# Nanobody design against an HTH LytTR-type domain

The target is an HTH LytTR-type domain-containing protein from *Chitinophaga caeni*.

Target sequence: MSSRISYFYRDGNNVFIRLITGDDYILNQSLDAIETRLDNRYFFRVTRYMIANHDAIIAYHPLKHGKLGLTLRPEYREPVYVSKPTARKFKQWFEV

Starting nanobody, numbered sequentially along the chain: QVQLVETGGGLVQAGGSLRLSCAASGRTSGIKAMAWFRQAPGTEREFVALITDDGITIYADSVKGRFVISRDNDKNMAYLQMNSLKSEDTAIYYCGASLLDFLFGFDIDGAFYYWGQGTQVTVSS

Structure prediction before any mutation:
Amino acid sequence: MSSRISYFYRDGNNVFIRLITGDDYILNQSLDAIETRLDNRYFFRVTRYMIANHDAIIAYHPLKHGKLGLTLRPEYREPVYVSKPTARKFKQWFEV
Amino acid sequence: QVQLVETGGGLVQAGGSLRLSCAASGRTSGIKAMAWFRQAPGTEREFVALITDDGITIYADSVKGRFVISRDNDKNMAYLQMNSLKSEDTAIYYCGASLLDFLFGFDIDGAFYYWGQGTQVTVSS
Repeated sequence: MSSRISYFYRDGNNVFIRLITGDDYILNQSLDAIETRLDNRYFFRVTRYMIANHDAIIAYHPLKHGKLGLTLRPEYREPVYVSKPTARKFKQWFEV
Repeated sequence: QVQLVETGGGLVQAGGSLRLSCAASGRTSGIKAMAWFRQAPGTEREFVALITDDGITIYADSVKGRFVISRDNDKNMAYLQMNSLKSEDTAIYYCGASLLDFLFGFDIDGAFYYWGQGTQVTVSS
């Protein structure tokens, strides 16, 4: 059974680790702190509240005003967008 | 090369507390993380809590706010303070140790090669 990390996300005062299975674990670090410890080849800060594993991003699609919508595995409870200022760096990272 | 010994288990009423200890010995200098797992009869071993050598903690959702993991790196000890115990916490609790940097995409269950023999925790309702 796979326990691989799909993404880290913040919800309220807690940061969670979500596995590919959909299971959640609670992390005692902010997303900013954990971002500095992650391998940037495999993880990207897709939005202020989420750092996603490359393998967790099934697809992205362009939206109005330069944003990108993400299709994640497992699905997050609400739509996840990459902002316009981040979109070019995201595409370069994801498509390598 | 690393031996782990758990202590502190026992029988406790629901709502009560226990503190588990795990002592590591042998070639302990490479330990990057210590963790607690548990297994109830007829189930697979499940992750409970983990602490890294630099203090990052991870908890299963089922124990959040009730269990606290801590570590004394100088003594190669890990501790699990279990509060507000429920009957579903009844299990054998195993200490595990990993030489791998756990947070960087590795499988949580596959990262722990060293295990103790376990200590029984029984929560009576």

All structures and binding changes here come from computation, and none is measured.

## CDR3 and the target's N-terminus

The first design mutates the binder's phenylalanine 106 to glycine, replacing a CDR3 residue that only grazes target Ser3. The mutation is predicted to strengthen binding, and this becomes the working design. Gly106 forms a backbone-to-backbone hydrogen bond with target Ile5, while binder Gly105 and Asp107 bond to target Arg4. Glycine's flexibility probably lets the loop settle against the target's backbone.

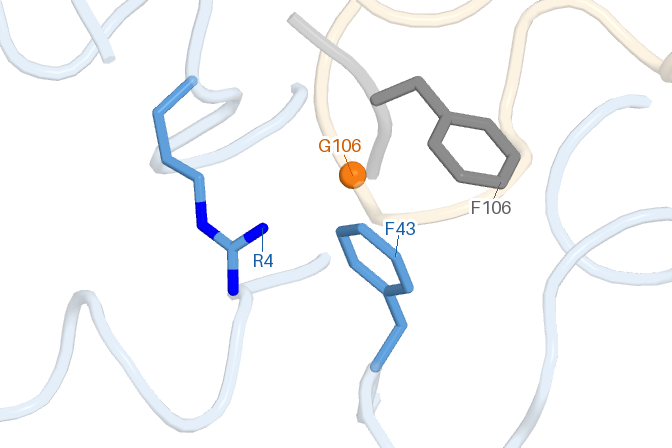
Phenylalanine 106 to glycine near target Arg4 and Phe43, with the old side chain gray, the new one orange and target residues blue. Here and below, any dashes link polar atoms that lie close in one sampled model; the text goes by what most predictions agree on, which may be fewer bonds.

The next design changes three CDR3 residues: phenylalanine 102 to serine, aspartate 107 to asparagine and glycine 110 to aspartate. Asp107 has a salt bridge with target Arg4, while Phe102 brushes target Ile34 and Arg37, and Gly110 brushes Ser3. Predicted binding weakens, so the set is dropped. Neutral Asn107 loses the salt bridge, the other new residues find no stable partner, and binder Leu103 leaves target Phe8 and Leu38. Any of these losses could contribute.

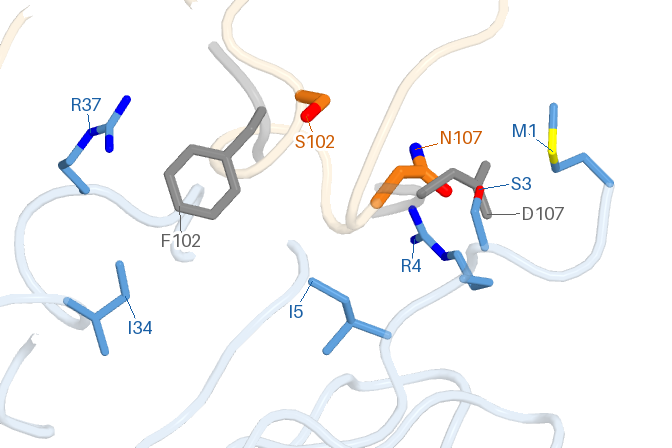
Aspartate 107 to asparagine and phenylalanine 102 to serine, with target Ser3, Arg4, Ile34 and Arg37.

## The Arg37 salt bridge and the Tyr25 surface

In CDR2, aspartate 54 to glutamate lengthens a side chain that forms a salt bridge with target Arg37. This is predicted to weaken binding, and aspartate stays. Glu54 still makes the bridge, so the contacts do not explain the result, though a longer side chain may cost more to hold in place.

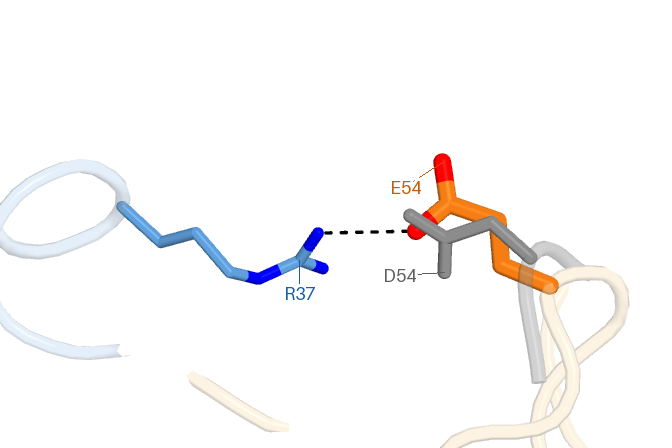
Aspartate 54 to glutamate beside target Arg37.

Aspartate 109 to phenylalanine replaces a CDR3 residue that hydrogen-bonds to target Ser3. The model predicts stronger binding, and the mutation joins the working design. Phe109 keeps a backbone hydrogen bond to Ser3 and lies against target Met1, Ser3 and Tyr25. Burying this ring seems to outweigh the loop's lost contacts with target Arg4.

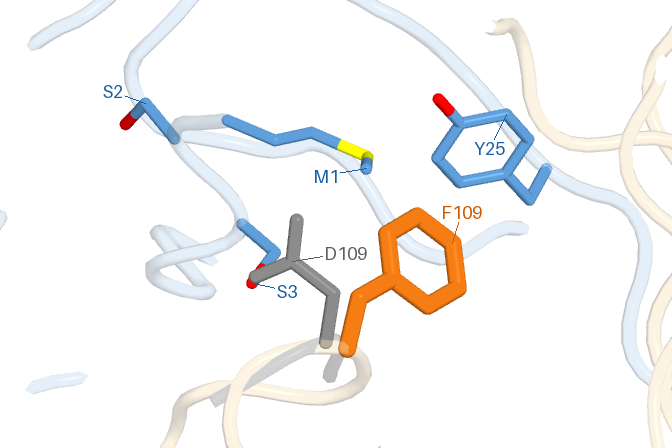
Aspartate 109 to phenylalanine among target Met1, Ser2, Ser3 and Tyr25.

Serine 29 to phenylalanine, isoleucine 58 to valine and phenylalanine 109 to aspartate come together. Ser29 in CDR1 has no regular target contact, Ile58 in CDR2 rests on target Ile17, Tyr25 and Leu27, and Phe109 covers target Met1, Ser3 and Tyr25. The design is predicted to weaken binding greatly and is discarded. Phe29 finds no partner, Val58 misses Leu27, and Asp109 retains only hydrogen bonding to Ser3. Undoing the previous gain at 109 probably accounts for part of the drop.

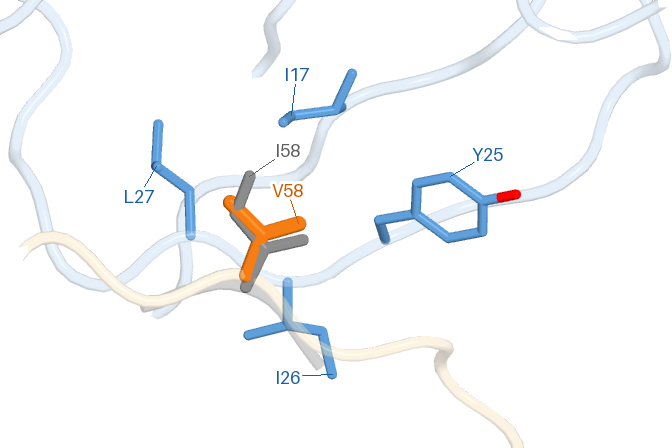
Isoleucine 58 to valine with target Ile17, Tyr25, Ile26 and Leu27.

## CDR2 along the target's strand

Threonine 57 to alanine trims a binder residue that bonds to target Asn28 through both backbone and side chain. Binding is predicted to weaken, so the working design keeps threonine. Ala57 preserves the backbone bonds but has no hydroxyl to offer, and binder Leu103 slips off target Phe8 and Ile34. The lost side-chain bond is a plausible cost in this setting.

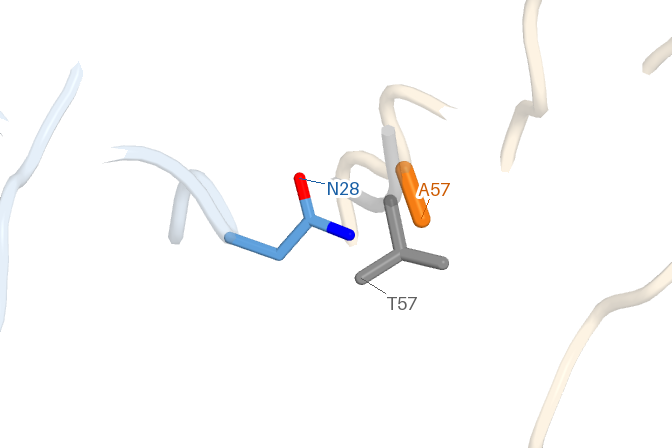
Threonine 57 to alanine beside target Asn28.

Isoleucine 58 to valine is now tried alone, at the binder position touching target Ile17, Tyr25 and Leu27. It is predicted to strengthen binding and is carried forward. Val58 holds Ile17 and Tyr25 but gives up Leu27, and binder Ile108 shifts from Tyr25 toward target Ser3. The contacts offer no clear reason, although a smaller side chain may let the strands fit more closely. Valine is therefore unlikely to explain the earlier triple mutant's drop.

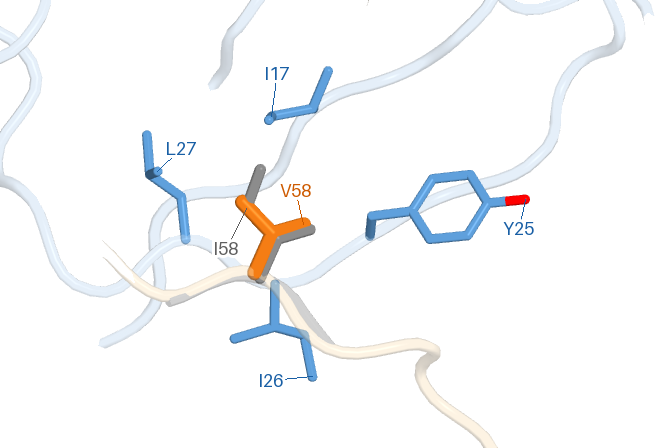
Isoleucine 58 to valine as a single mutation, with target Ile17, Tyr25, Ile26 and Leu27.

Another design combines aspartate 54 to glutamate, glycine 55 to serine and isoleucine 56 to tyrosine. In the binder, Asp54 pairs with target Arg37, Gly55's backbone bonds to Asn28, and Ile56 sits against Gln29 and Arg37. Predicted binding weakens sharply, and none is kept. The model cannot place this binder with confidence, so there are no new contacts to interpret. Glu54 is unfavorable alone, and a bulky tyrosine may add crowding.

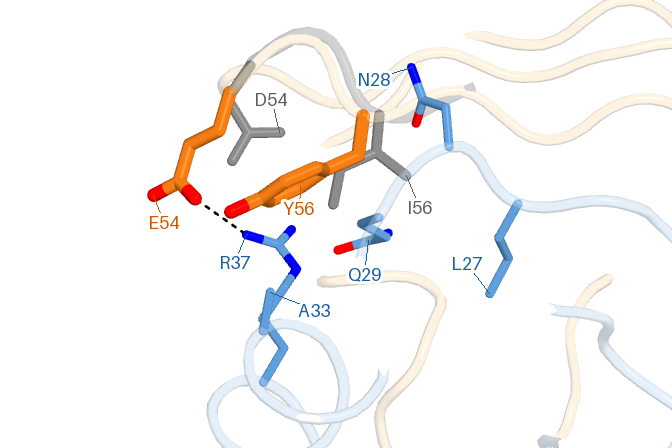
Isoleucine 56 to tyrosine and aspartate 54 to glutamate near target Asn28, Gln29 and Arg37.

## The Ile5 and Leu19 patch and the CDR2 turn

Isoleucine 108 to methionine alters a CDR3 residue that pairs its backbone with target Ser3 and touches Ser3, Ile5 and Leu19. Predicted binding is about unchanged, and isoleucine remains. Met108 keeps the backbone bond and Leu19, and reaches target Ile17 and Tyr25 while leaving Ile5. It appears to be an even trade of hydrophobic contacts.

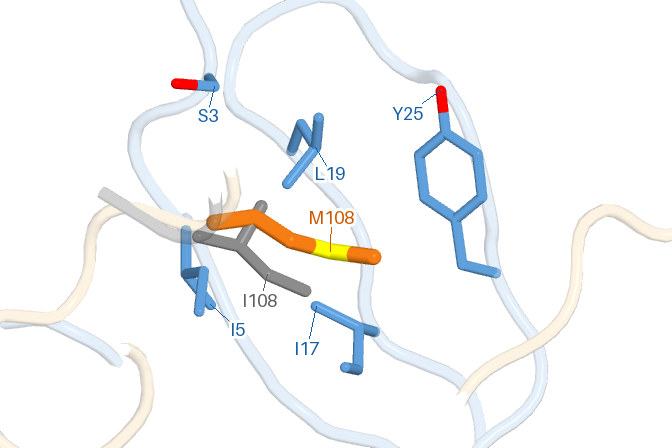
Isoleucine 108 to methionine among target Ser3, Ile5, Ile17, Leu19 and Tyr25.

Glycine 55 to leucine adds a side chain to the binder residue whose backbone bonds to target Asn28. The prediction hardly moves, and the mutation is left out. Leu55 makes the same bond and nothing more, probably because its side chain points away from the target.

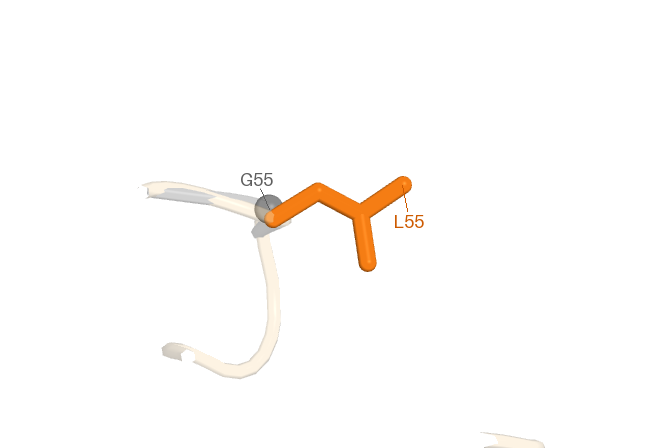
Glycine 55 to leucine, with no target residue near enough to draw.

Leucine 100 to glutamate is paired with isoleucine 108 to leucine, both in CDR3. Leu100 has no lasting target contact, while Ile108 touches target Ser3, Ile5 and Leu19. The pair is predicted to strengthen binding and enters the working design. Glu100 stays out of contact. Leu108 keeps the backbone bond to Ser3 and spans target Ile5, Leu19 and Tyr25, which may be a better fit, though this design cannot separate the two mutations.

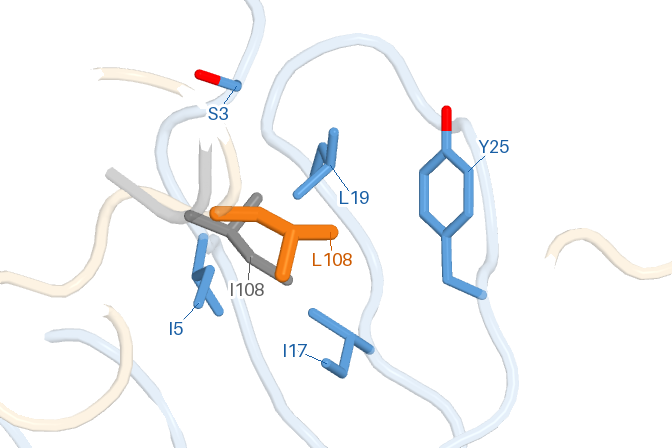
Isoleucine 108 to leucine among target Ser3, Ile5, Ile17, Leu19 and Tyr25.

Leucine 108 to isoleucine then reverses only the binder residue lying on target Ile5, Leu19 and Tyr25, leaving Glu100 in place. The reversal is predicted to weaken binding, so leucine stays. Ile108 returns to target Ser3 and loses Tyr25. This isolates a benefit from leucine, perhaps because it reaches Ile5 and Tyr25 together, whereas isoleucine and methionine each miss one in these designs.

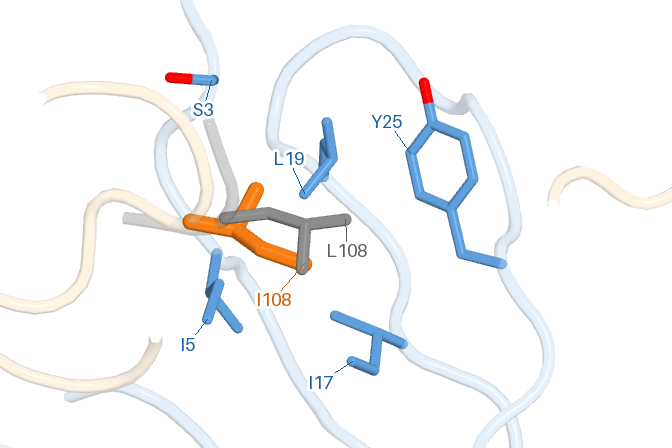
Leucine 108 to isoleucine among target Ser3, Ile5, Ile17, Leu19 and Tyr25.

## The strand pairing and its CDR3 neighbors

Threonine 57 to serine, valine 58 to methionine and tyrosine 59 to methionine rewrite a stretch of CDR2. These residues respectively bond to target Asn28, rest on Ile17 and Tyr25, and pair with the backbone of Ile26. The model predicts much weaker binding, and the design is set aside. The hydrogen bonds survive and Met58 even reaches target Leu27, so the contacts explain little. The replacements may support a strand less well than the original residues.

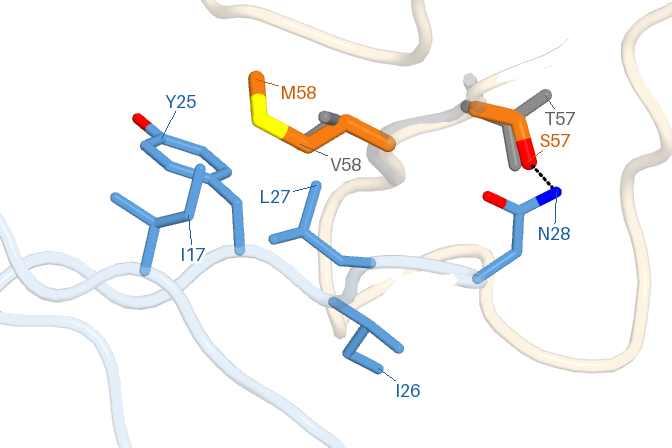
Valine 58 to methionine and threonine 57 to serine along target Ile17 and Tyr25 to Asn28.

Threonine 57 to alanine returns alongside leucine 99 to threonine and phenylalanine 102 to proline in CDR3. Thr57 bonds to target Asn28, Leu99 has no stable contact, and Phe102 now leans on target Ile17. Together they are predicted to strengthen binding, and all are adopted. Ala57 keeps its backbone bonds, Thr99 has no partner, and Pro102 just brushes target Ile5. Binder Phe104 gains contact with target Leu38 and a backbone pairing with Asp39. Since alanine alone was unfavorable, a reshaped CDR3 is a plausible cause, but no single mutation can be credited.

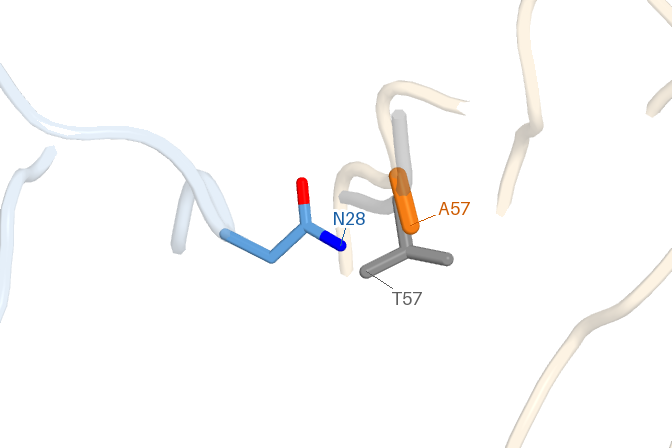
Threonine 57 to alanine beside target Asn28, as part of a triple mutation.

Glycine 55 to alanine, alanine 57 to leucine and tyrosine 59 to asparagine follow in CDR2. Gly55 now only skims target Asn28, while residues 57 and 59 pair with the backbones of target Asn28 and Ile26. Predicted binding stays about level, and the working design is unchanged. The new residues repeat these contacts, and binder Lys64 adds a hydrogen bond to target Asn14. The tolerance probably reflects how much these positions work through their backbones.

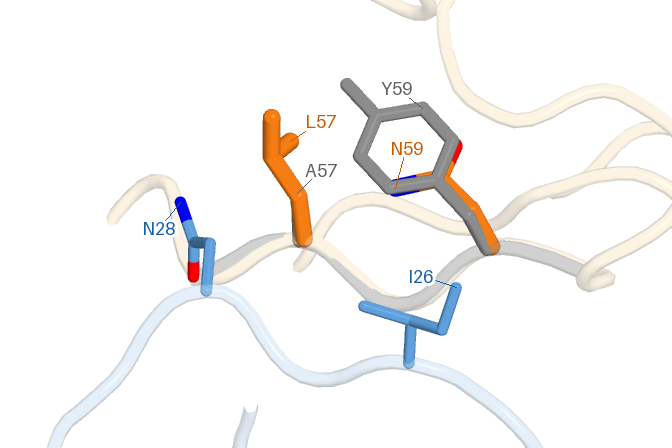
Alanine 57 to leucine and tyrosine 59 to asparagine beside target Ile26 and Asn28.

Valine 58 to threonine and phenylalanine 109 to tyrosine each introduce a hydroxyl into the binder. Both original residues touch target Tyr25, with Val58 also on Ile17 and Phe109 on Ser3. The pair is predicted to weaken binding substantially and is not kept. Thr58 bonds to the backbone of target Ile26 and Tyr109 reaches Leu19, but both leave Tyr25, and binder Leu108 loses Ile5. Polar groups may suit this hydrophobic surface poorly, though the share of each mutation is unknown.

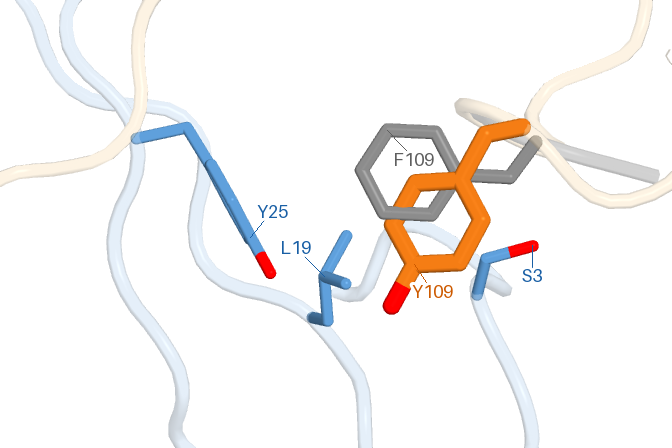
Phenylalanine 109 to tyrosine with target Ser3, Leu19 and Tyr25.

## The middle of CDR3

Glycine 105 to methionine enlarges a binder residue in faint contact with target Tyr42 and Phe43. No appreciable change in binding is predicted, so glycine remains. Met105 merely grazes target Arg4, and binder Phe104 loses its backbone bond to Asp39. The added side chain apparently finds no pocket to fill.

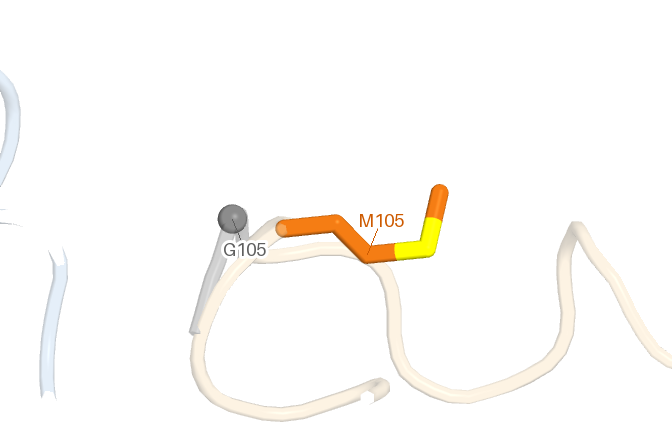
Glycine 105 to methionine, with no target residue within drawing range.

Aspartate 101 to glutamate, leucine 103 to phenylalanine and phenylalanine 109 to tyrosine are combined in CDR3. Asp101 forms a salt bridge with target Arg37, Leu103 touches Phe8, and Phe109 lies on Ser3 and Tyr25. Binding is predicted to weaken, and the design is passed over. Glu101 keeps the bridge and Phe103 adds target Ile17, Leu27 and Ile34, but Tyr109 again leaves Tyr25. That recurring loss makes tyrosine a suspect, although it is never tested alone.

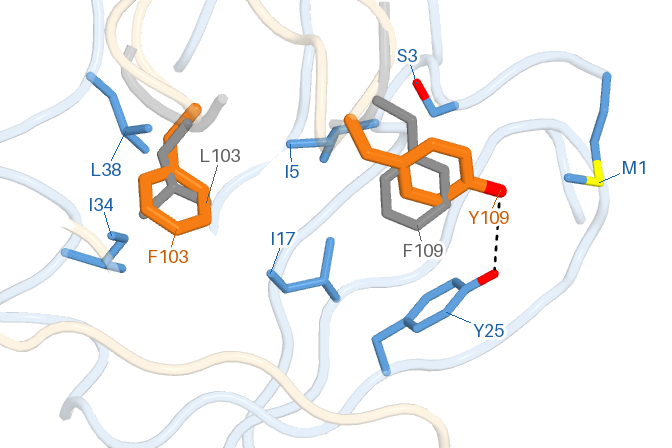
Leucine 103 to phenylalanine and phenylalanine 109 to tyrosine, with target Ser3, Ile17, Tyr25, Ile34 and Leu38.

## The resulting complex

The best design is the working design formed when Ala57, Thr99 and Pro102 were adopted. It also carries Val58, Glu100, Gly106, Leu108 and Phe109. It is predicted to bind far more strongly than the starting nanobody, with a confidently modelled interface.

Its sequence is: QVQLVETGGGLVQAGGSLRLSCAASGRTSGIKAMAWFRQAPGTEREFVALITDDGIAVYADSVKGRFVISRDNDKNMAYLQMNSLKSEDTAIYYCGASTEDPLFGGDLFGAFYYWGQGTQVTVSS

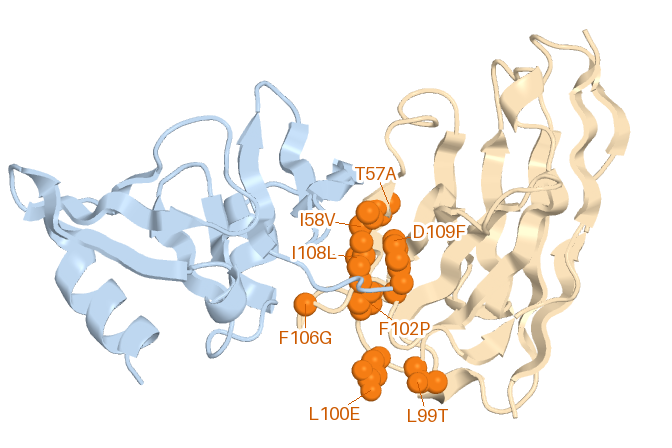
The whole final complex, with the target pale blue, the binder pale orange and side chains that differ from the start as orange spheres.

## What the target wants

The predictions favor a binder that pairs with the target's backbone in two places. Binder residues 57 and 59 run along target Asn28 and Ile26, while residues 106 and 108 meet target Ile5 and Ser3. Glycine is preferred to phenylalanine at 106, probably because it allows this approach.

The target's Ile5, Ile17, Leu19 and Tyr25 call for hydrophobic side chains of the right shape: valine at binder position 58, leucine at 108 and phenylalanine at 109, with framework Phe47 also against Tyr25. Binder Leu103 and Phe104 cover target Phe8 and Leu38. Target Arg37 is met by binder Asp54 and Asp101, and the shorter acid is favored at 54.

The predictions argue against aspartate at binder position 109 and, less certainly, against hydroxyls at 58 and 109 or enlarging residues 54 to 56 together. Extra bulk at 55 or 105 alone brings no predicted gain. Additional contacts do not reliably improve predicted binding, and a mutation that is unfavorable alone, such as Ala57, can still belong to a favorable combination.